# Minibinder mutations against acyl-coenzyme A thioesterase 13

The target is acyl-coenzyme A thioesterase 13 from Rhamnaceae.

Target sequence: MEGQLAREANKRIENVSKGVDGTKLEALAVEGLRVVHAQKGLLRCRFLISNAVSDQRGNWYVGAITTLMDDLAAFATYSSTGLVNATVSLNISYYSTAKIQEEVDIEAKVVAEMGKLTSVVVEVKRTDNGKLIALGRQWMTSIKNQSGQ

Starting binder sequence: MKKIRTYILTFKFDKNRSVEAKITKKDKITTLNLTFYNDDDDDDDEDFKEFTEEELKQILWSLEDFLALN

Structure prediction before any mutation:
């Protein structure tokens, strides 16, 4: 089970990075993302901050941070519900940032399921020292299969 | 209120769908809260349309300057 979920997560990330799935903004944001661990309702990834997602000073764009957090929350939710989900609320606090060529750890974890609603917490930390970069909470609702994405 | 700055922006996508972005800067912490409004009182459920990932990502990137850490 865990190996299958990790392969599914890696396949999704590869497809997004190549522009097969998702948006152009997602493709830029996920380049260099690697799955470290996957299980039902939990996804942990490591990301190497590239030039493409960094500003002139080498700071990781906040939009890119948030894109990754949203994508991982969606996958963690899917791994728990088996259904396509849509976001109904998103709350993120940004405590610090990181620079080009630094690595970060990102964990998305389902923490509650109530009917059609799923609550996911996403945490972004520096790999080298565990310093908190961002913490988010997202509520998602399952939707009917709309024969598409 | 020089220590706390709050920005509230509304993104309207159509008659029934809008997103409110509240950005609060307190000390060194920036917080983003997105609330998604989908008004189904005017329409049948069969016409209900969720927000797309493209719409969400466009909102997030349009907020980059507000979200940037100082």
């Amino acid at each position: 089970m865990e190996g299958q979920l990790a392969r599914e997560a890696n396949k999704r990330i590869e497809n997004v990075s190549k522009g097969v799935d998702g948006t152009k903004l997602e493709a830029l944001a996920v380049e260099g993302l690697r799955v470290v661990h996957a299980q039902k309702g939990l996804l942990r990834c490591r990301f190497l901050i590239s030039n493409a997602v960094s500003d002139q000073r080498g700071n990781w764009y906040v939009g890119a941070i948030t894109t990754l957090m949203d994508d991982l929350a969606a996958f963690a939710t899917y791994s728990s519900t088996g259904l396509v989900n849509a976001t109904v609320s998103l709350n993120i606090s940004y405590y610090s940032t990181a620079k080009i060529q630094e690595e970060v750890d990102i964990e998305a974890k389902v923490v509650a399921e109530m009917g059609k609603l799923t609550s996911v917490v996403v945490e972004v930390k520096r790999t080298d020292n565990g310093k908190l970069i961002a913490l988010g909470r997202q509520w998602m609702t399952s939707i009917k299969n709309q024969s598409g994405q | 209120m020089k220590k706390i700055r709050t920005y509230i922006l509304t993104f309207k996508f159509d008659k029934n769908r809008s997103v409110e972005a509240k950005i609060t800067k307190k000390d060194k912490i920036t917080t983003l809260n997105l609330t998604f409004y989908n008004d189904d009182d005017d329409d049948d459920d069969e016409d209900f349309k969720e927000f797309t990932e493209e719409e969400l990502k466009q909102i997030l990137w349009s907020l980059e300057d507000f979200l940037a850490l100082n």

Every structure and binding effect described here is computed rather than measured.

## Leu56Arg/Glu64His

Problem: In the binder's helix, Leu56 grazes target Asp70 and Thr87, while Glu64 touches target Tyr61 and Val62 and hydrogen-bonds to the backbone of Val62 and Gly63. What does Leu56Arg/Glu64His do?

Solution: The pair is predicted to be neutral, so the starting design remains the parent sequence. Arg56 forms a salt bridge with Asp70 and a hydrogen bond to Thr87, and His64 keeps the glutamate's contacts. Extra polar bonds need not help, perhaps because they replace bonds to water.

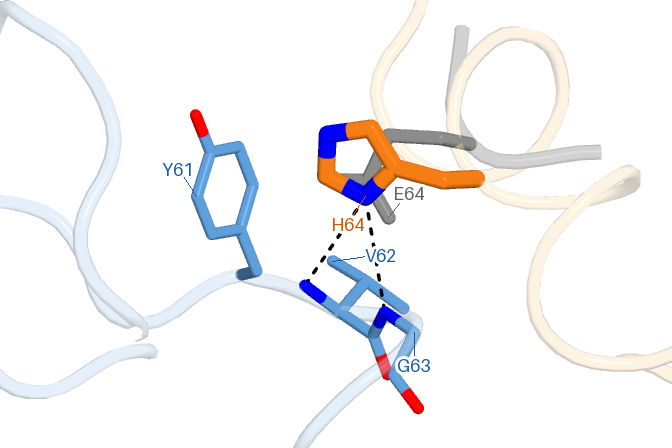
Glu64His beside target Tyr61, Val62 and Gly63, with the old side chain gray, the new one orange and target residues blue. Only one of the repeated predictions is pictured each time, with dashes for its possible hydrogen bonds; the text counts only contacts that most of the models share.

## Lys2Ser

Problem: Binder Lys2, in a loop, has no lasting target contact. How does Lys2Ser fare?

Solution: It is predicted to be strongly deleterious and is discarded. The binder can no longer be placed reliably, which the contacts do not explain.

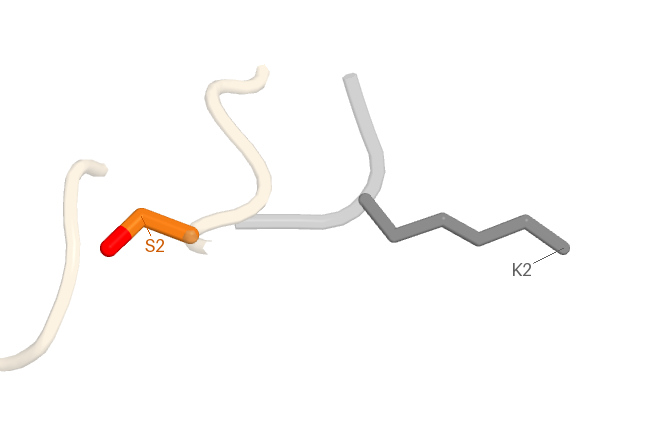
Lys2Ser, with no target residue near enough to draw.

## Thr30Leu/Thr31Gln

Problem: On the binder's third strand, Thr30 rests against target Tyr94 and pairs with its backbone, and Thr31 hydrogen-bonds to target Ser93. What follows from Thr30Leu/Thr31Gln?

Solution: The predicted effect is deleterious, and the parent sequence stays. Those contacts all survive, and Gln31 also leans on Ser93. Losing threonines, which favor strands, may contribute, but neither mutation is tested alone.

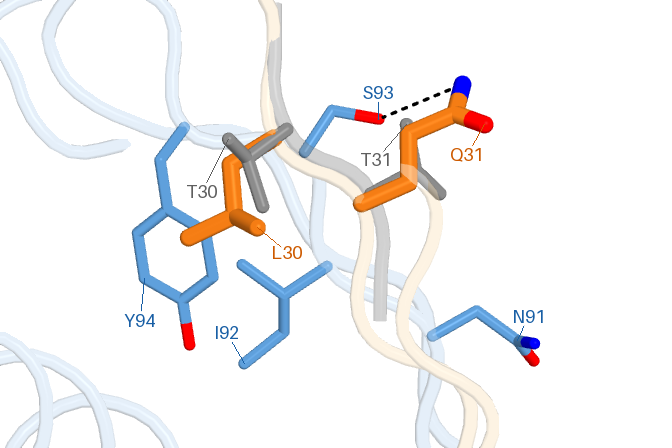
Thr30Leu/Thr31Gln beside target Asn91, Ile92, Ser93 and Tyr94.

## Trp61Leu

Problem: Trp61, in the binder's helix, lies against target Leu25, Tyr61, Gly63 and Ala64. What happens with Trp61Leu?

Solution: This mutant is predicted to be strongly deleterious and is dropped. No dependable binding arrangement emerges. Leucine is probably too small to cover the surface that the broad indole ring spans.

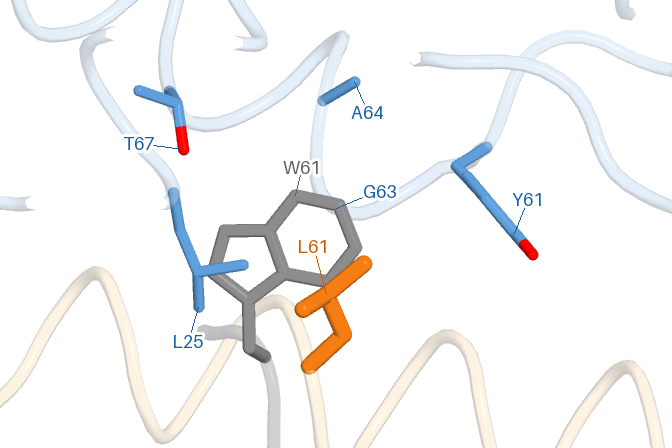
Trp61Leu among target Leu25, Tyr61, Gly63, Ala64 and Thr67.

## Leu32Val

Problem: Binder Leu32, on the third strand, pairs backbones with target Ile92. What is the effect of Leu32Val?

Solution: Valine is predicted to be severely deleterious, and leucine stays. The binder's position becomes uncertain. Valine can make the same backbone bond, so its shorter, branched side chain may be at fault.

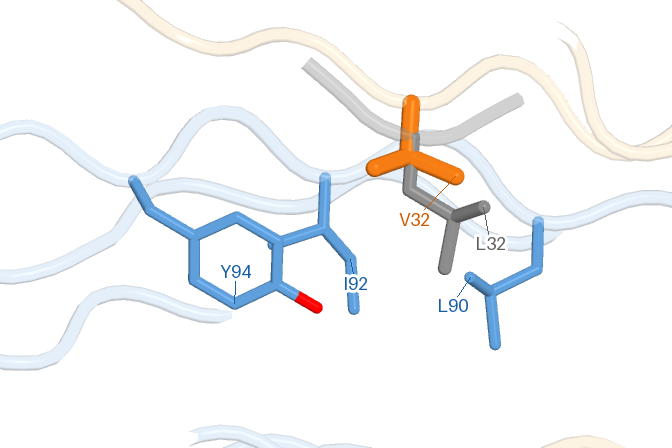
Leu32Val near target Leu90, Ile92 and Tyr94.

## Asn33Trp

Problem: Next along that strand, binder Asn33 only brushes target Leu90 and Asn91. How does Asn33Trp fare?

Solution: It is rejected, with an effect predicted to be strongly deleterious. The modelled complex is unreliable, possibly because a bulky ring fits poorly beside the paired strands.

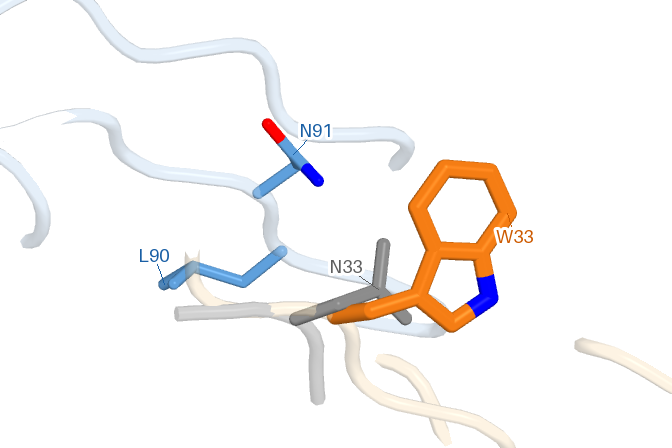
Asn33Trp beside target Leu90 and Asn91.

## Ile29Val/Leu60Lys

Problem: Binder Ile29, on the third strand, touches target Tyr95, and Leu60, in the helix, touches target Thr66. What does Ile29Val/Leu60Lys do?

Solution: Together they are predicted to be strongly deleterious, so neither is kept. No trustworthy placement is found. Shortening Ile29 or pushing a charge against Thr66 could each be responsible.

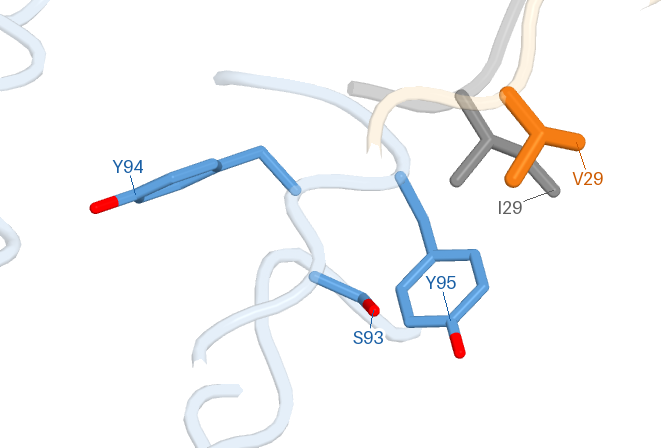
Ile29Val near target Ser93, Tyr94 and Tyr95.

## Lys57Phe

Problem: Lys57, in the binder's helix, touches target Glu26 and Thr67 and forms salt bridges with target Glu26, Asp70 and Asp71. What comes of Lys57Phe?

Solution: The mutation is predicted to be beneficial, and this mutant becomes the parent sequence. Phe57 gives up the salt bridges and settles against target Leu25, Glu26, Thr67 and Asp70. Binder Leu56 now presses on Asp70, and binder Phe36 pairs backbones with target Val88. Although acidic, this patch seems to reward a ring that covers surface over a lysine that must shed water.

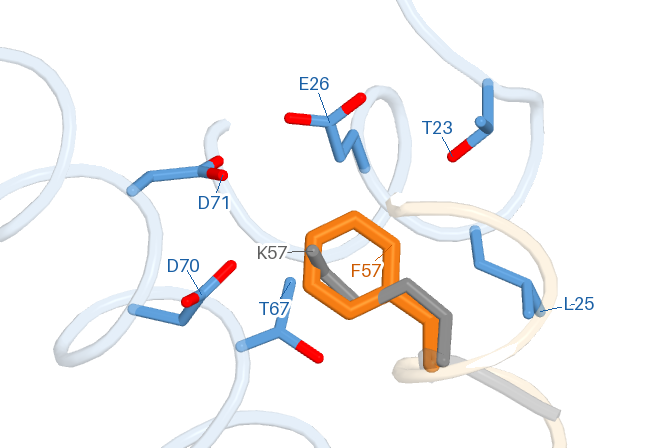
Lys57Phe among target Thr23, Leu25, Glu26, Thr67, Asp70 and Asp71.

## Asp43Thr

Problem: Asp43, in an acidic binder loop, makes no persistent target contact. Does Asp43Thr matter?

Solution: It is predicted to be neutral and is not adopted. Thr43 also stays clear of the target, so this charge appears dispensable.

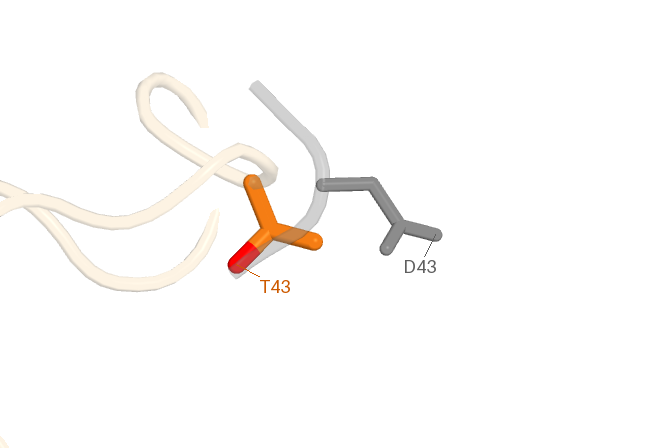
Asp43Thr, with no target residue within drawing range.

## Asp45Ser

Problem: Binder Asp45, in the same loop, also lacks a steady target contact. What about Asp45Ser?

Solution: The prediction is neutral, leaving the parent sequence unchanged. Ser45 finds no partner on the target either.

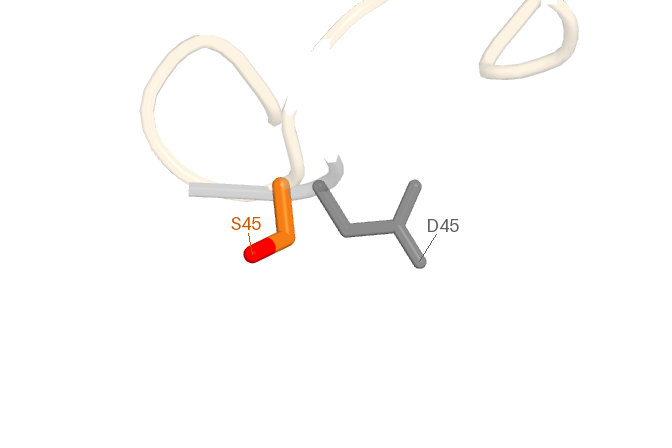
Asp45Ser, with no target residue close enough to show.

## Arg17Tyr

Problem: Arg17, on the binder's second strand, has no regular contact with the target. What does Arg17Tyr do?

Solution: Tyrosine is predicted to be deleterious, so arginine stays. Tyr17 remains off the interface, but binder Glu53 now lies near the like-charged target Glu26. Removing a positive charge may worsen repulsion between acidic surfaces.

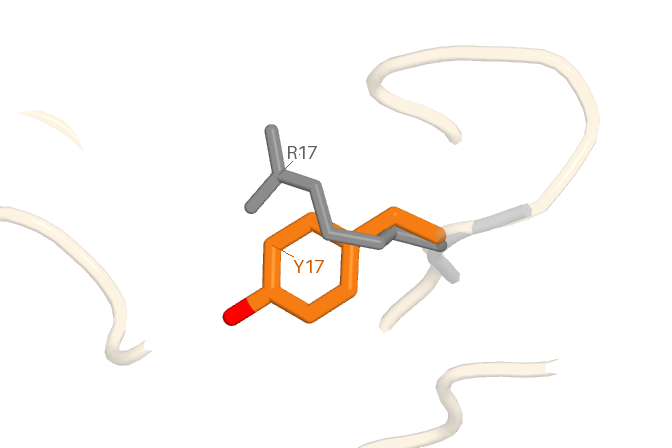
Arg17Tyr, with no target residue near enough to draw.

## Thr30Ile/Leu56Phe

Problem: Binder Thr30 touches target Tyr94 and pairs with its backbone, while binder Leu56 presses on target Asp70. How does Thr30Ile/Leu56Phe fare?

Solution: The pair is predicted to be strongly deleterious and is set aside. Ile30 keeps the Tyr94 contacts, but Phe56 has no steady hold on the target, and binder Leu69 leaves target Ser96. The ring may fit poorly, though its effect cannot be separated from that of Ile30.

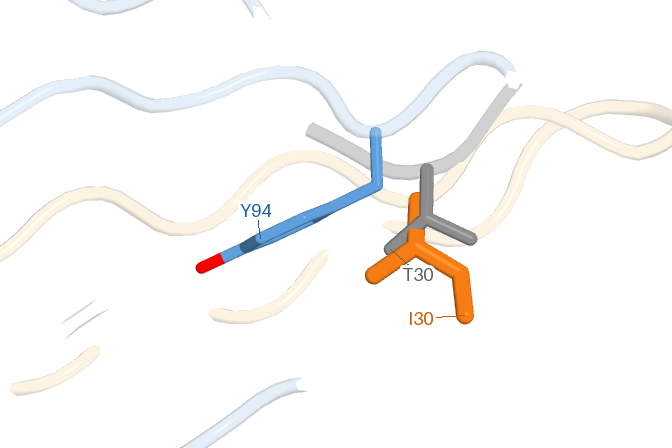
Thr30Ile beside target Tyr94.

## Thr30Asn/Leu60Ala

Problem: Binder Thr30 lies against target Tyr94 with their backbones paired, and binder Leu60 meets target Thr66. What follows from Thr30Asn/Leu60Ala?

Solution: This combination is predicted to be beneficial and becomes the parent sequence. Asn30 keeps only the backbone bond, and Ala60 still touches Thr66. Along the binder's helix, Leu56 reaches target Thr87, Trp61 hydrogen-bonds to the target Gly63 backbone, and Leu67 meets target Tyr94. Alanine may let the helix sit closer, although either mutation could account for the gain.

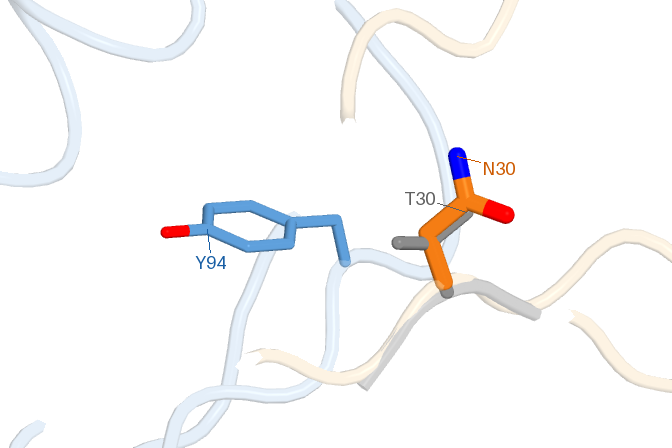
Thr30Asn beside target Tyr94.

## Glu64Lys

Problem: Binder Glu64 touches target Tyr61 and Val62 and hydrogen-bonds to the backbone of Val62 and Gly63. What is the effect of Glu64Lys?

Solution: Reversing the charge is predicted to be strongly deleterious, and glutamate is retained. Lys64 holds on to Tyr61 alone. The backbone NH groups at this target helix's start probably need a hydrogen-bond acceptor, which glutamate and histidine can offer and lysine cannot.

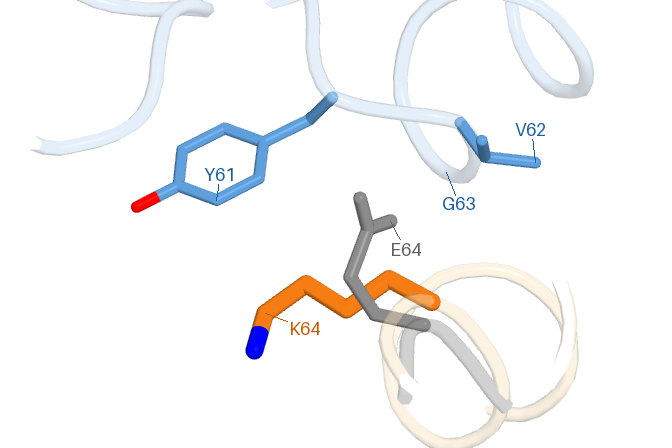
Glu64Lys beside target Tyr61, Val62 and Gly63.

## Phe13Met/Thr24Ile

Problem: Phe13 and Thr24, on the binder's first and second strands, make no lasting target contacts. What does Phe13Met/Thr24Ile do?

Solution: A neutral effect is predicted, and the parent sequence stands. Both new side chains remain away from the interface, which likely explains the tolerance.

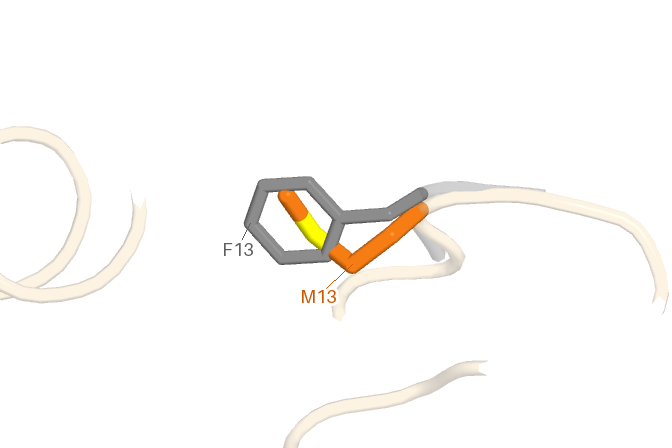
Phe13Met, with no target residue close enough to show.

## Thr35Ile

Problem: Thr35, on the binder's third strand, skims target Val88. How does Thr35Ile fare?

Solution: Isoleucine is predicted to be neutral and is not carried forward. It only grazes target Val88 and Ser89, probably burying too little surface to matter.

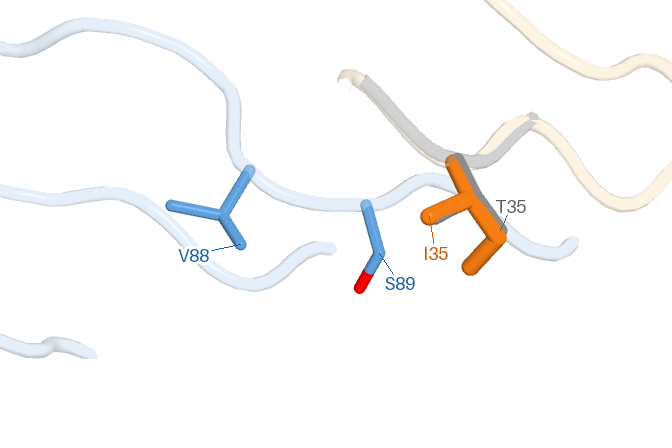
Thr35Ile near target Val88 and Ser89.

## Arg17Tyr/Ala60Leu

Problem: Binder Arg17 has no steady target contact, and binder Ala60 touches target Thr66. What happens with Arg17Tyr/Ala60Leu?

Solution: The mutant is predicted to be strongly deleterious and is discarded. Leu60 still meets Thr66, and binder Phe48 gains target Val88 and Thr141. However, the binder's helix loses its contacts from Leu56 to target Thr87 and from Phe57 to target Asp70, along with Trp61's bond to target Gly63. Arg17Tyr alone cost less in an earlier parent sequence, suggesting that leucine adds harm by propping the helix away.

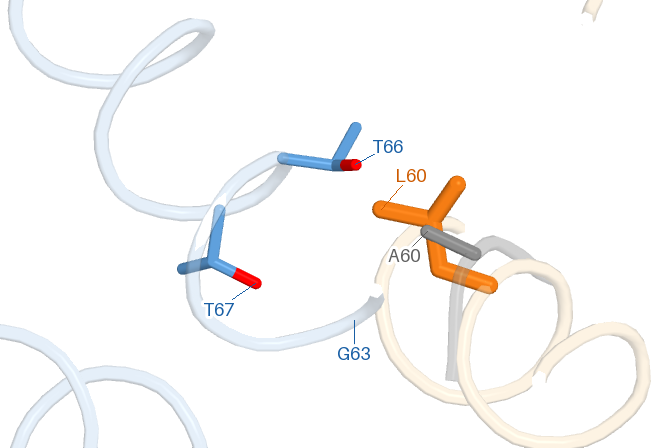
Ala60Leu near target Gly63, Thr66 and Thr67.

## Glu50Val/Leu69Val

Problem: In the binder's loops, Glu50 touches target Ala86 and Ile143, and Leu69 touches target Ser96. What comes of Glu50Val/Leu69Val?

Solution: These mutations are predicted to be deleterious, so the parent sequence stays. Val50 keeps only Ala86, and Val69 moves from Ser96 to target Tyr94. Shorter reach at either position may explain the loss.

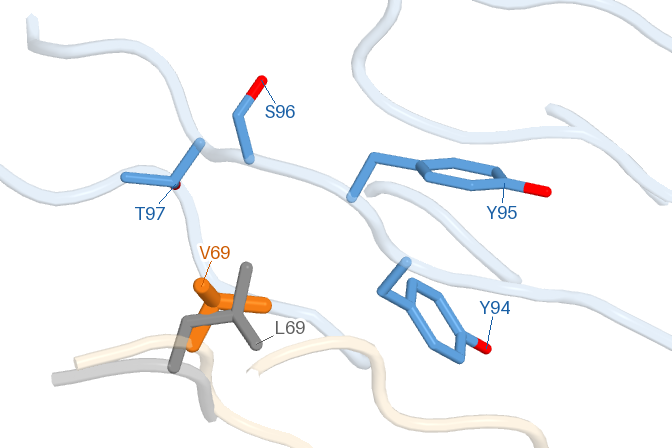
Leu69Val near target Tyr94, Tyr95, Ser96 and Thr97.

## What the target wants from a binder

The best design carries Thr30Asn/Lys57Phe/Leu60Ala. It is predicted to be far better than the start, with a confidently modelled interface.

Final binder sequence: MKKIRTYILTFKFDKNRSVEAKITKKDKINTLNLTFYNDDDDDDDEDFKEFTEEELFQIAWSLEDFLALN

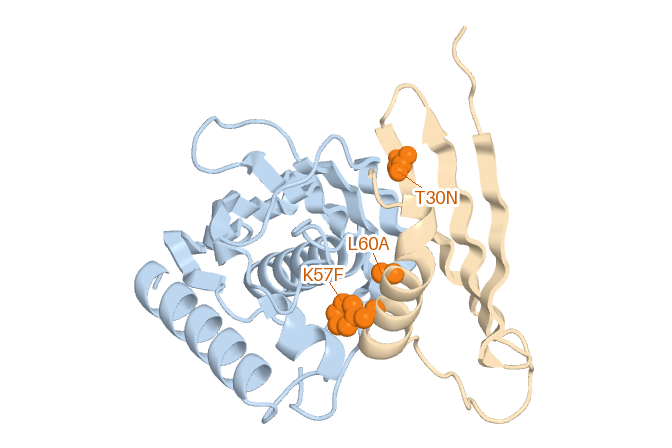
The final complex, with the target pale blue, the binder pale orange and side chains that differ from the start as orange spheres.

The predictions favor a binder strand whose positions 30, 32, 34 and 36 pair backbones with target Tyr94, Ile92, Leu90 and Val88. Leucine is preferred to valine at 32, and small polar side chains at 31 and 33 hydrogen-bond to target Ser93 and Asn91.

On the binder's helix, they favor aromatic rings at 57 and 61 over target Leu25 and its neighbors, and a hydrogen-bond acceptor at 64 for the backbone of target Val62 and Gly63. A small residue at 60, facing target Thr66, probably helps too.

They argue against tryptophan at binder position 33, leucine at 61, lysine at 64, and replacing Lys2 with serine or Arg17 with tyrosine, even though those last two lie off the interface. Salt bridges to the target's acidic patch bring no predicted advantage over close packing.